Editing a minibinder against a YtkA-like domain

The target is a YtkA-like domain-containing protein from Thalassotalea.

Target sequence: MLVNCTDHKPEKTINPICIDGQSACVVEVLNNQVDLKFNQQRLVAETPFIMRVDSSNNSEIIKVTGYMEGENMYMGKIPLMFNADKEGYYEAQGFVGSCGNTGMQWRIWITVTNNAEQSETFSITVPSYLR

Starting binder sequence: NNPPDPDDPDVISFEEYLDFLIEMRAKYGNYSVSEEYVREVYDQMTRDEKRAQRRFVNRVRRRHFRRAQ

Computed backbone of the complex, before any changes:
Amino acid sequence: MLVNCTDHKPEKTINPICIDGQSACVVEVLNNQVDLKFNQQRLVAETPFIMRVDSSNNSEIIKVTGYMEGENMYMGKIPLMFNADKEGYYEAQGFVGSCGNTGMQWRIWITVTNNAEQSETFSITVPSYLR
Amino acid sequence: NNPPDPDDPDVISFEEYLDFLIEMRAKYGNYSVSEEYVREVYDQMTRDEKRAQRRFVNRVRRRHFRRAQ
């Protein structure tokens, strides 16, 4: 057990926001405006976070799926398992890997499906940080 | 004549990919993992991406699991 470098502080959770460096806070998809937010001010490697997807008309969106991948360097695909909340928005827990480089960029691919069974895929980028 | 399976030992298998995701999510709490969706993501990866995924998984496992002595 070499855990001396694992004594990192958890990132503080907050009410979801569009974070600094996020390429888009709102995306138009399937005639909805979809708001994309995170429950932490920064995404830190190997620290879990929550992503929230909220549609302008939540009753029309019945499924959200997604995954993350490195934008500059392939670091794997990390699935995002979205679940609907009682308030109608979707949330997934996620984490980003570490490649030893600070300031990594991640591309998050999101597919939404509406109540007419139409699907559309879009993406945003977000930065991540080492501890 | 049976085709090779797996045809590339450097390619991450679905079972390894799923196990890795379960391990990482279990480390951070009681996260559910949808095997069906993981399969969809896995099947979208090219062979080169699956090789890169194996390298990534090996790197993360060395960092997190190798030291349990």

All structures and outcomes here are computed predictions, untested by experiment.

The first mutant changes the binder's Gln44 to Leu in helix 2, where the glutamine only grazes the target's Tyr67. The prediction places it above the starting design. Leu44 packs against the target's Tyr67 and Lys77, and binder Val41 now reaches Tyr67 too, although binder Arg63 loses its hydrogen bond to target Ser98. Leucine probably suits the aromatic ring and the lysine's hydrocarbon stem. This mutant becomes the template, the design on which further edits are made.

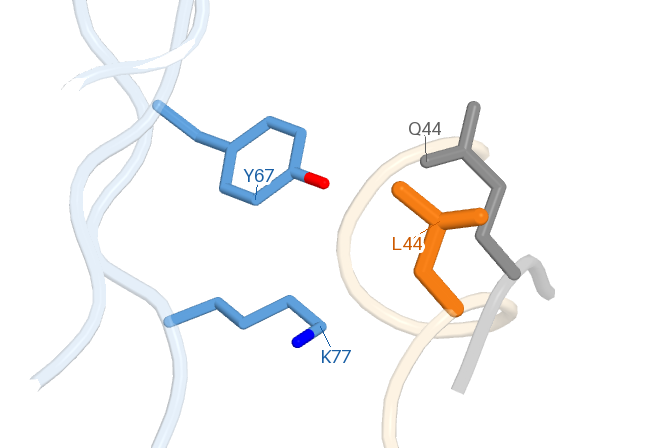
Gln44 to Leu, with the old side chain gray, the new one orange, and the target's Tyr67 and Lys77 blue. Throughout, dashed lines are the polar contacts of just the one model drawn; the discussion ignores those that don't recur across predictions.

Val11 to Ala alters a loop residue with no lasting target contact. Under this edit, predicted binding is essentially unaffected. Alanine also stays off the target, and the template keeps valine.

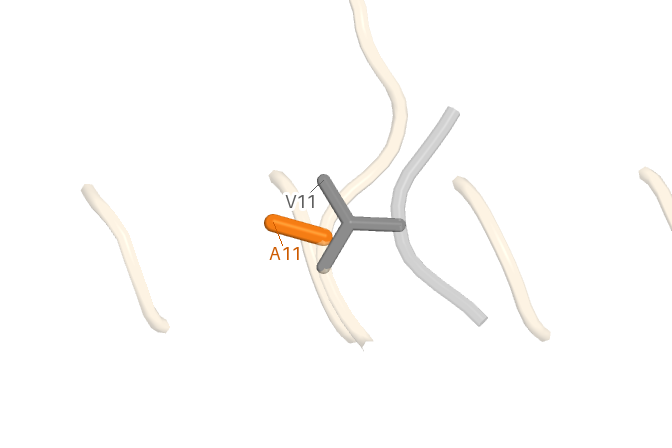
Val11 to Ala, with no target residue near enough to draw.

Tyr17 to Ser comes with Glu49 to Arg. In helix 1, Tyr17 hydrogen-bonds to the backbone of target Lys77 and rests on Pro79. In helix 3, Glu49 forms a salt bridge with that lysine, near the target's Tyr74 and Glu69. So edited, the binder is expected to bind far less strongly, and the template stands. No reliable pose emerges, so lost bonds to Lys77 are only a plausible cause.

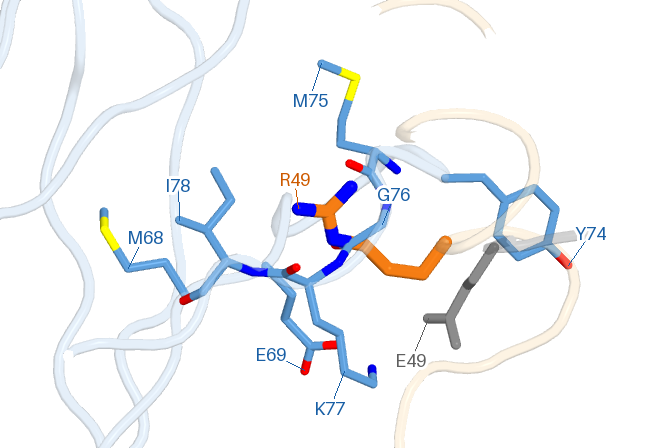
Glu49 to Arg, laid onto the template's pose, near target Glu69, Tyr74 and Lys77.

The next mutant combines Tyr28 to Phe in helix 1 with Asn30 to Met and Ser34 to Asp in the following loop. Tyr28 lies against the target's Pro48 and Phe95, while Asn30 and Ser34 brush its Gln93 and Met81, respectively. Together the edits give an improved predicted affinity. Phe28 keeps the same partners, Asp34 remains peripheral, and Met30 packs against target Gln93, which now hydrogen-bonds to the binder's backbone at positions 30 and 31. A better-seated loop may explain the gain, though no edit is isolated. All three enter the template.

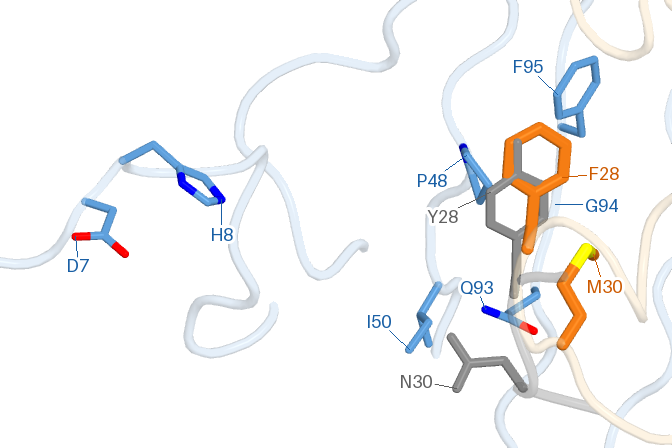
Tyr28 to Phe and Asn30 to Met, with target Pro48, Gln93 and Phe95.

Asp34 to Ser and Glu49 to Ala alter a light contact with target Met81 and the salt bridge to target Lys77. The computed verdict is that this is probably a much worse binder. Ser34 has no stable contact, Ala49 scarcely reaches the lysine, and binder Met30 loses its backbone bond to target Gln93. The missing salt bridge is the likelier cause, since earlier templates tolerate Ser34. Neither edit is kept.

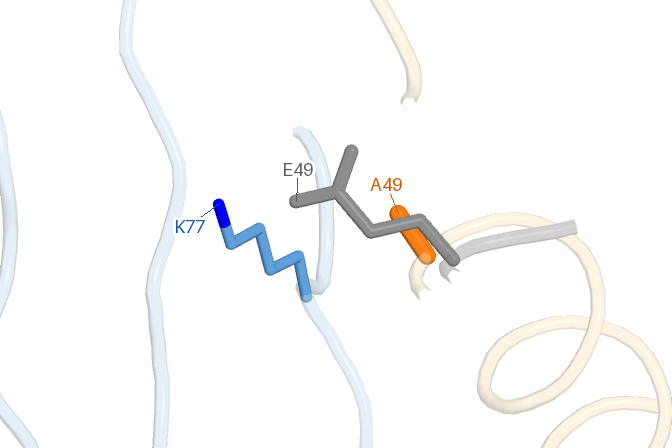
Glu49 to Ala beside target Lys77, with the old binder laid onto the new pose.

Leu44 to Gln replaces the side chain lying against target Tyr67 and Lys77. Modelling ranks it below the template. Glutamine makes no lasting contact, and binder Val41 loses Tyr67. This mirrors the first mutant and supports a role for nonpolar packing, so leucine stays.

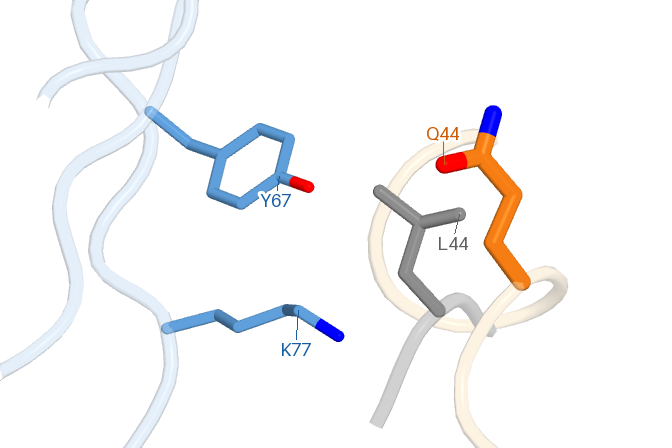
Leu44 to Gln, with target Tyr67 and Lys77.

Thr46 to Ser changes a loop residue that has no regular partner on the target. Modelled binding is about the same. Serine finds no partner either, and the template is unchanged.

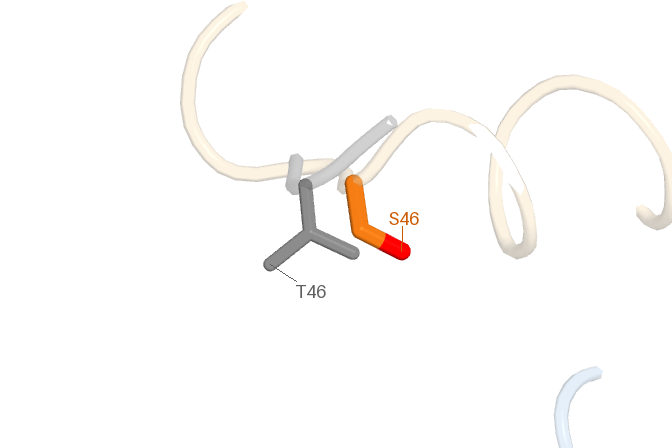
Thr46 to Ser, with no target residue in drawing range.

Met30 to Thr, Val33 to Asp and Arg63 to Asn come together. In the loop, Met30 engages target Gln93 and Val33 skims Met81, while Arg63 in helix 3 pairs with target Glu46. With these edits, the binder is predicted to bind about as strongly. Thr30 packs across the target's Pro48, Gln93, Gly94 and Phe95, and Asn63 hydrogen-bonds to Glu46 in place of the salt bridge. Gains and losses may cancel, and none of the edits is adopted.

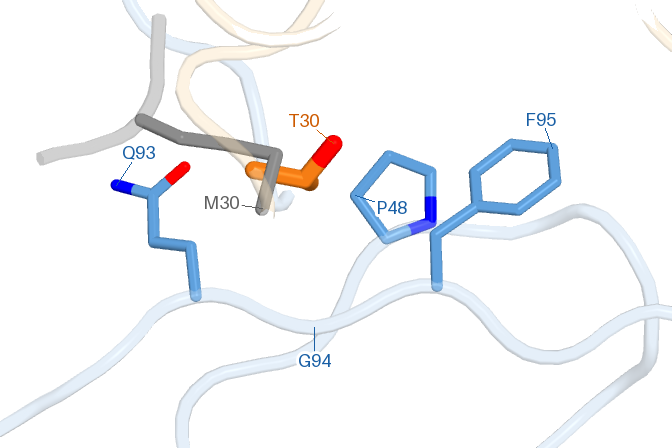
Met30 to Thr near target Pro48, Gln93 and Phe95, with the old binder laid onto the new pose.

Val41 to Met is paired with Phe56 to Thr. In helix 2, Val41 touches the target's Tyr67, Lys77 and Pro79, and in helix 3, Phe56 covers its Met75, Ile78, Phe95 and Gly97. The pair gives a severely compromised predicted affinity. Met41 retains valine's partners, but Thr56 holds only Met75, adding a hydrogen bond to its backbone. Lost aromatic coverage is a likely cause, though methionine may also crowd binder Leu44, which loses target Tyr67. Both edits are dropped.

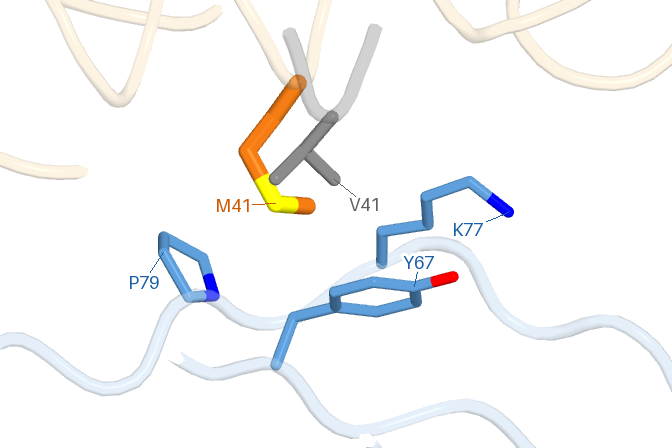
Val41 to Met, with target Tyr67, Lys77 and Pro79.

Tyr17 to Gln replaces the residue that meets the target's Pro79 and Lys77 backbone. The prediction puts it about level with the template, which keeps tyrosine. Glutamine preserves the hydrogen bond without the proline contact, suggesting that the ring is dispensable.

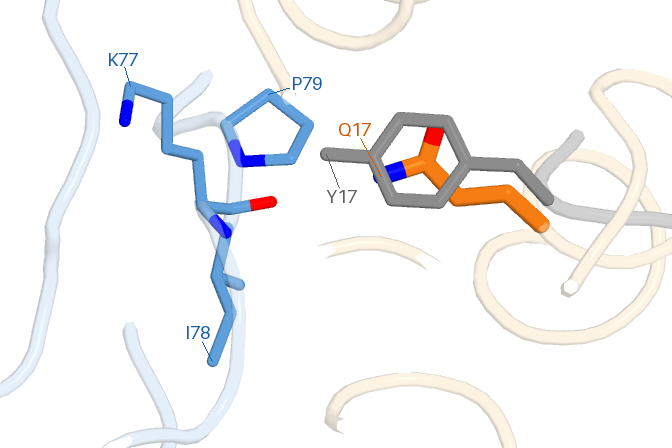
Tyr17 to Gln, with target Lys77, Ile78 and Pro79.

Val41 to Thr and Phe56 to His revisit the positions facing target Tyr67 and Met75. Under these edits, predicted binding is far worse. Thr41 keeps valine's contacts, while His56 meets the target's Met75 and Gly76 but leaves its Ile78, Phe95 and Gly97. The binder loop also loses its backbone bonds to target Gln93. Reduced nonpolar coverage may again be responsible, though the edits cannot be separated. The template stands.

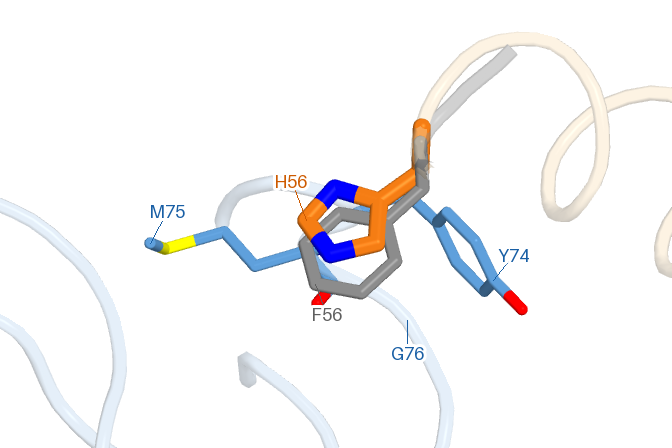
Phe56 to His near target Tyr74, Met75 and Gly76, with the old binder laid onto the new pose.

Tyr31 to Ala accompanies Val60 to Phe. Loop residue Tyr31 bonds through its backbone to target Gln93, and Val60 in helix 3 touches target Phe95. The edited binder is expected to bind more strongly. Ala31 keeps the backbone bond, Phe60 lies against Phe95, and binder Val33 settles onto target Met81. Binder Met30 gives up its backbone bond, and Phe56 withdraws from target Ile78 and Phe95. The new ring may cover Phe95 better, but either edit could supply the gain. Both join the template.

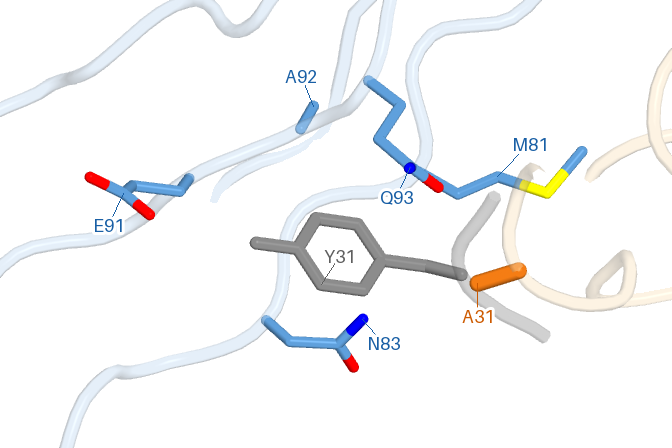
Tyr31 to Ala, with target residues including Met81 and Gln93.

Next come Val41 to Ile and Phe56 to Lys. Val41 still meets the target's Tyr67, Lys77 and Pro79, and Phe56 now rests on its Met75 and Gly97. Predicted affinity is roughly conserved. Ile41 keeps the same partners, while Lys56 only skims the surface. Perhaps position 56 matters less once Phe60 covers target Phe95, although isoleucine could be masking a loss. Neither edit is retained.

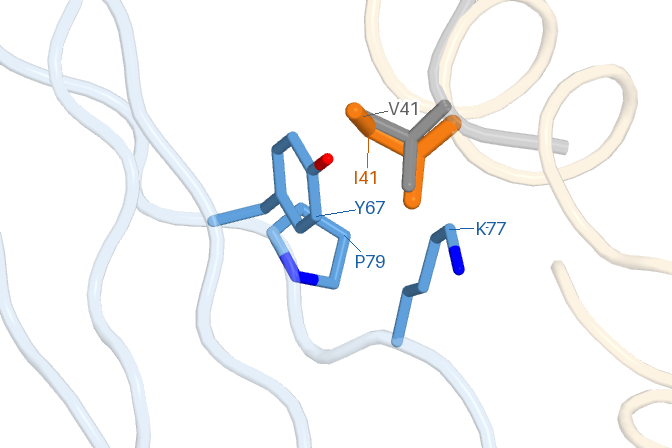
Val41 to Ile, with target Tyr67, Lys77 and Pro79.

Arg25 to His changes a helix 1 residue in glancing contact with the target's Pro79, Met81 and Gln93. By prediction, this is probably a neutral change. Histidine has no persistent contact, suggesting that the arginine contributes little. The template stays as it is.

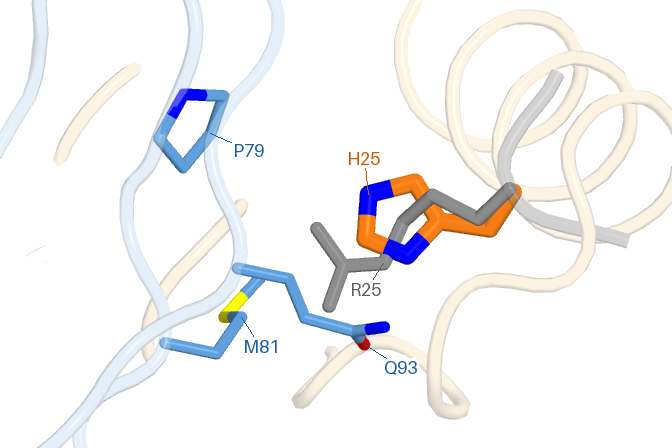
Arg25 to His, with target Pro79, Met81 and Gln93.

Glu49 to Phe, Phe56 to His and Phe60 to Leu all fall in helix 3, where the old residues engage target Lys77, Met75 and Phe95, respectively. Modelling places the mutant below the template. Phe49 packs against the target's Tyr74 and Lys77 without a salt bridge, His56 keeps its predecessor's contacts, and Leu60 shifts to the target's Glu46 and Gly97. Losing the charge pair, the Phe95 contact or both could explain the decline. The edits are discarded.

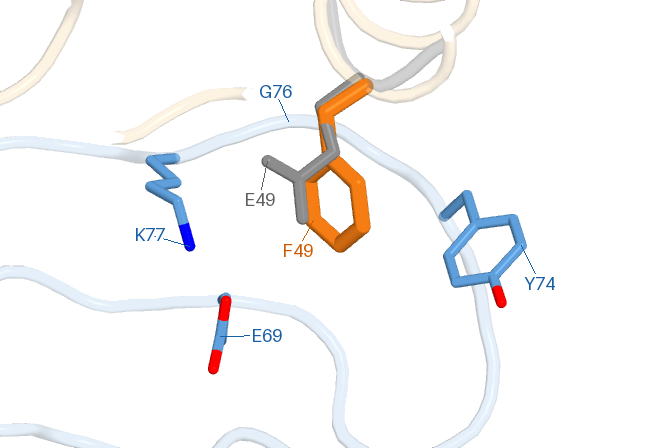
Glu49 to Phe, with target Glu69, Tyr74 and Lys77.

Pro4 to Ala, in the opening loop, and Asn58 to Arg, in helix 3, alter residues without sustained target contacts. Computed binding is essentially unaffected. The replacements also remain off the interface and are not carried forward.

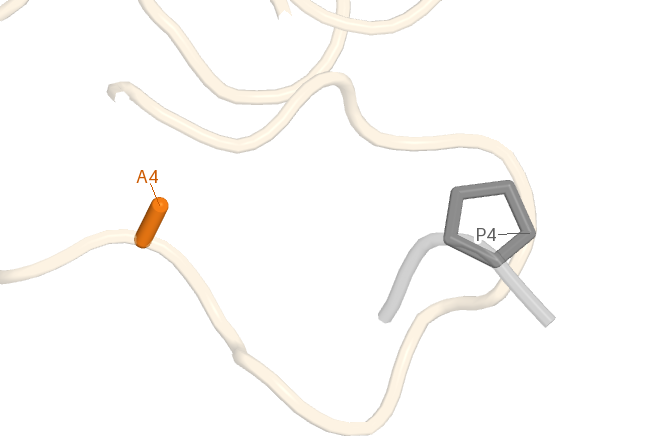
Pro4 to Ala, with the old binder laid onto the new pose and no target residue nearby.

Met30 to Phe, Leu44 to Phe and Ala52 to Leu each enlarge a side chain. Met30 now spans the target's Pro48, Gln93, Gly94 and Phe95, Leu44 meets its Tyr67 and Lys77, and Ala52 in helix 3 touches its Tyr74. This mutant is predicted to bind less strongly and is set aside. Every replacement keeps the same partners, so the contacts do not explain the result.

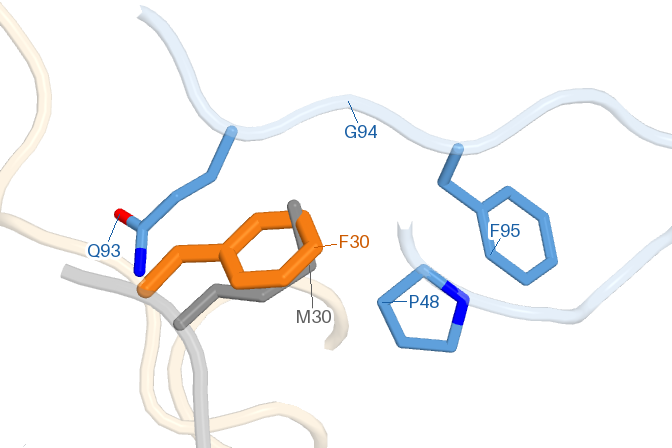
Met30 to Phe, with target Pro48, Gln93, Gly94 and Phe95.

The best design overall carries Tyr28 to Phe, Asn30 to Met, Tyr31 to Ala, Ser34 to Asp, Gln44 to Leu and Val60 to Phe. It is predicted to bind far better than the start, with a confidently modelled interface.

Final binder sequence: NNPPDPDDPDVISFEEYLDFLIEMRAKFGMASVDEEYVREVYDLMTRDEKRAQRRFVNRFRRRHFRRAQ

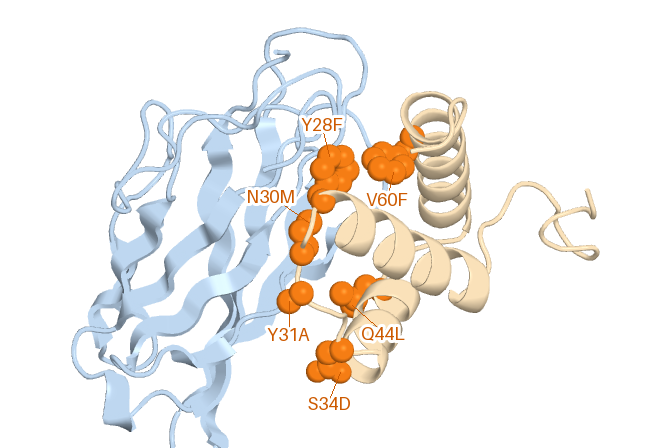
The final complex, with the target pale blue, the binder pale orange and the changed side chains as orange spheres.

The predictions favor a binder that surrounds the target's Lys77, with glutamate at binder position 49 for its charge and hydrogen-bonding side chains at 17 and 53 for its backbone. Aliphatic residues at 41 and 44 cover the lysine's stem and target Tyr67, while binder Leu21 and Tyr37, never varied, rest on target Pro79.

They also favor nonpolar cover over the target's Pro48, Met75 and Phe95, supplied by binder Phe28, Met30, Phe56 and Phe60, and a backbone bond from position 31 to target Gln93. They argue against glutamine at 44 and, on the evidence of combined edits only, against removing Glu49, leaving neither 56 nor 60 as phenylalanine, or enlarging 30, 44 and 52 together.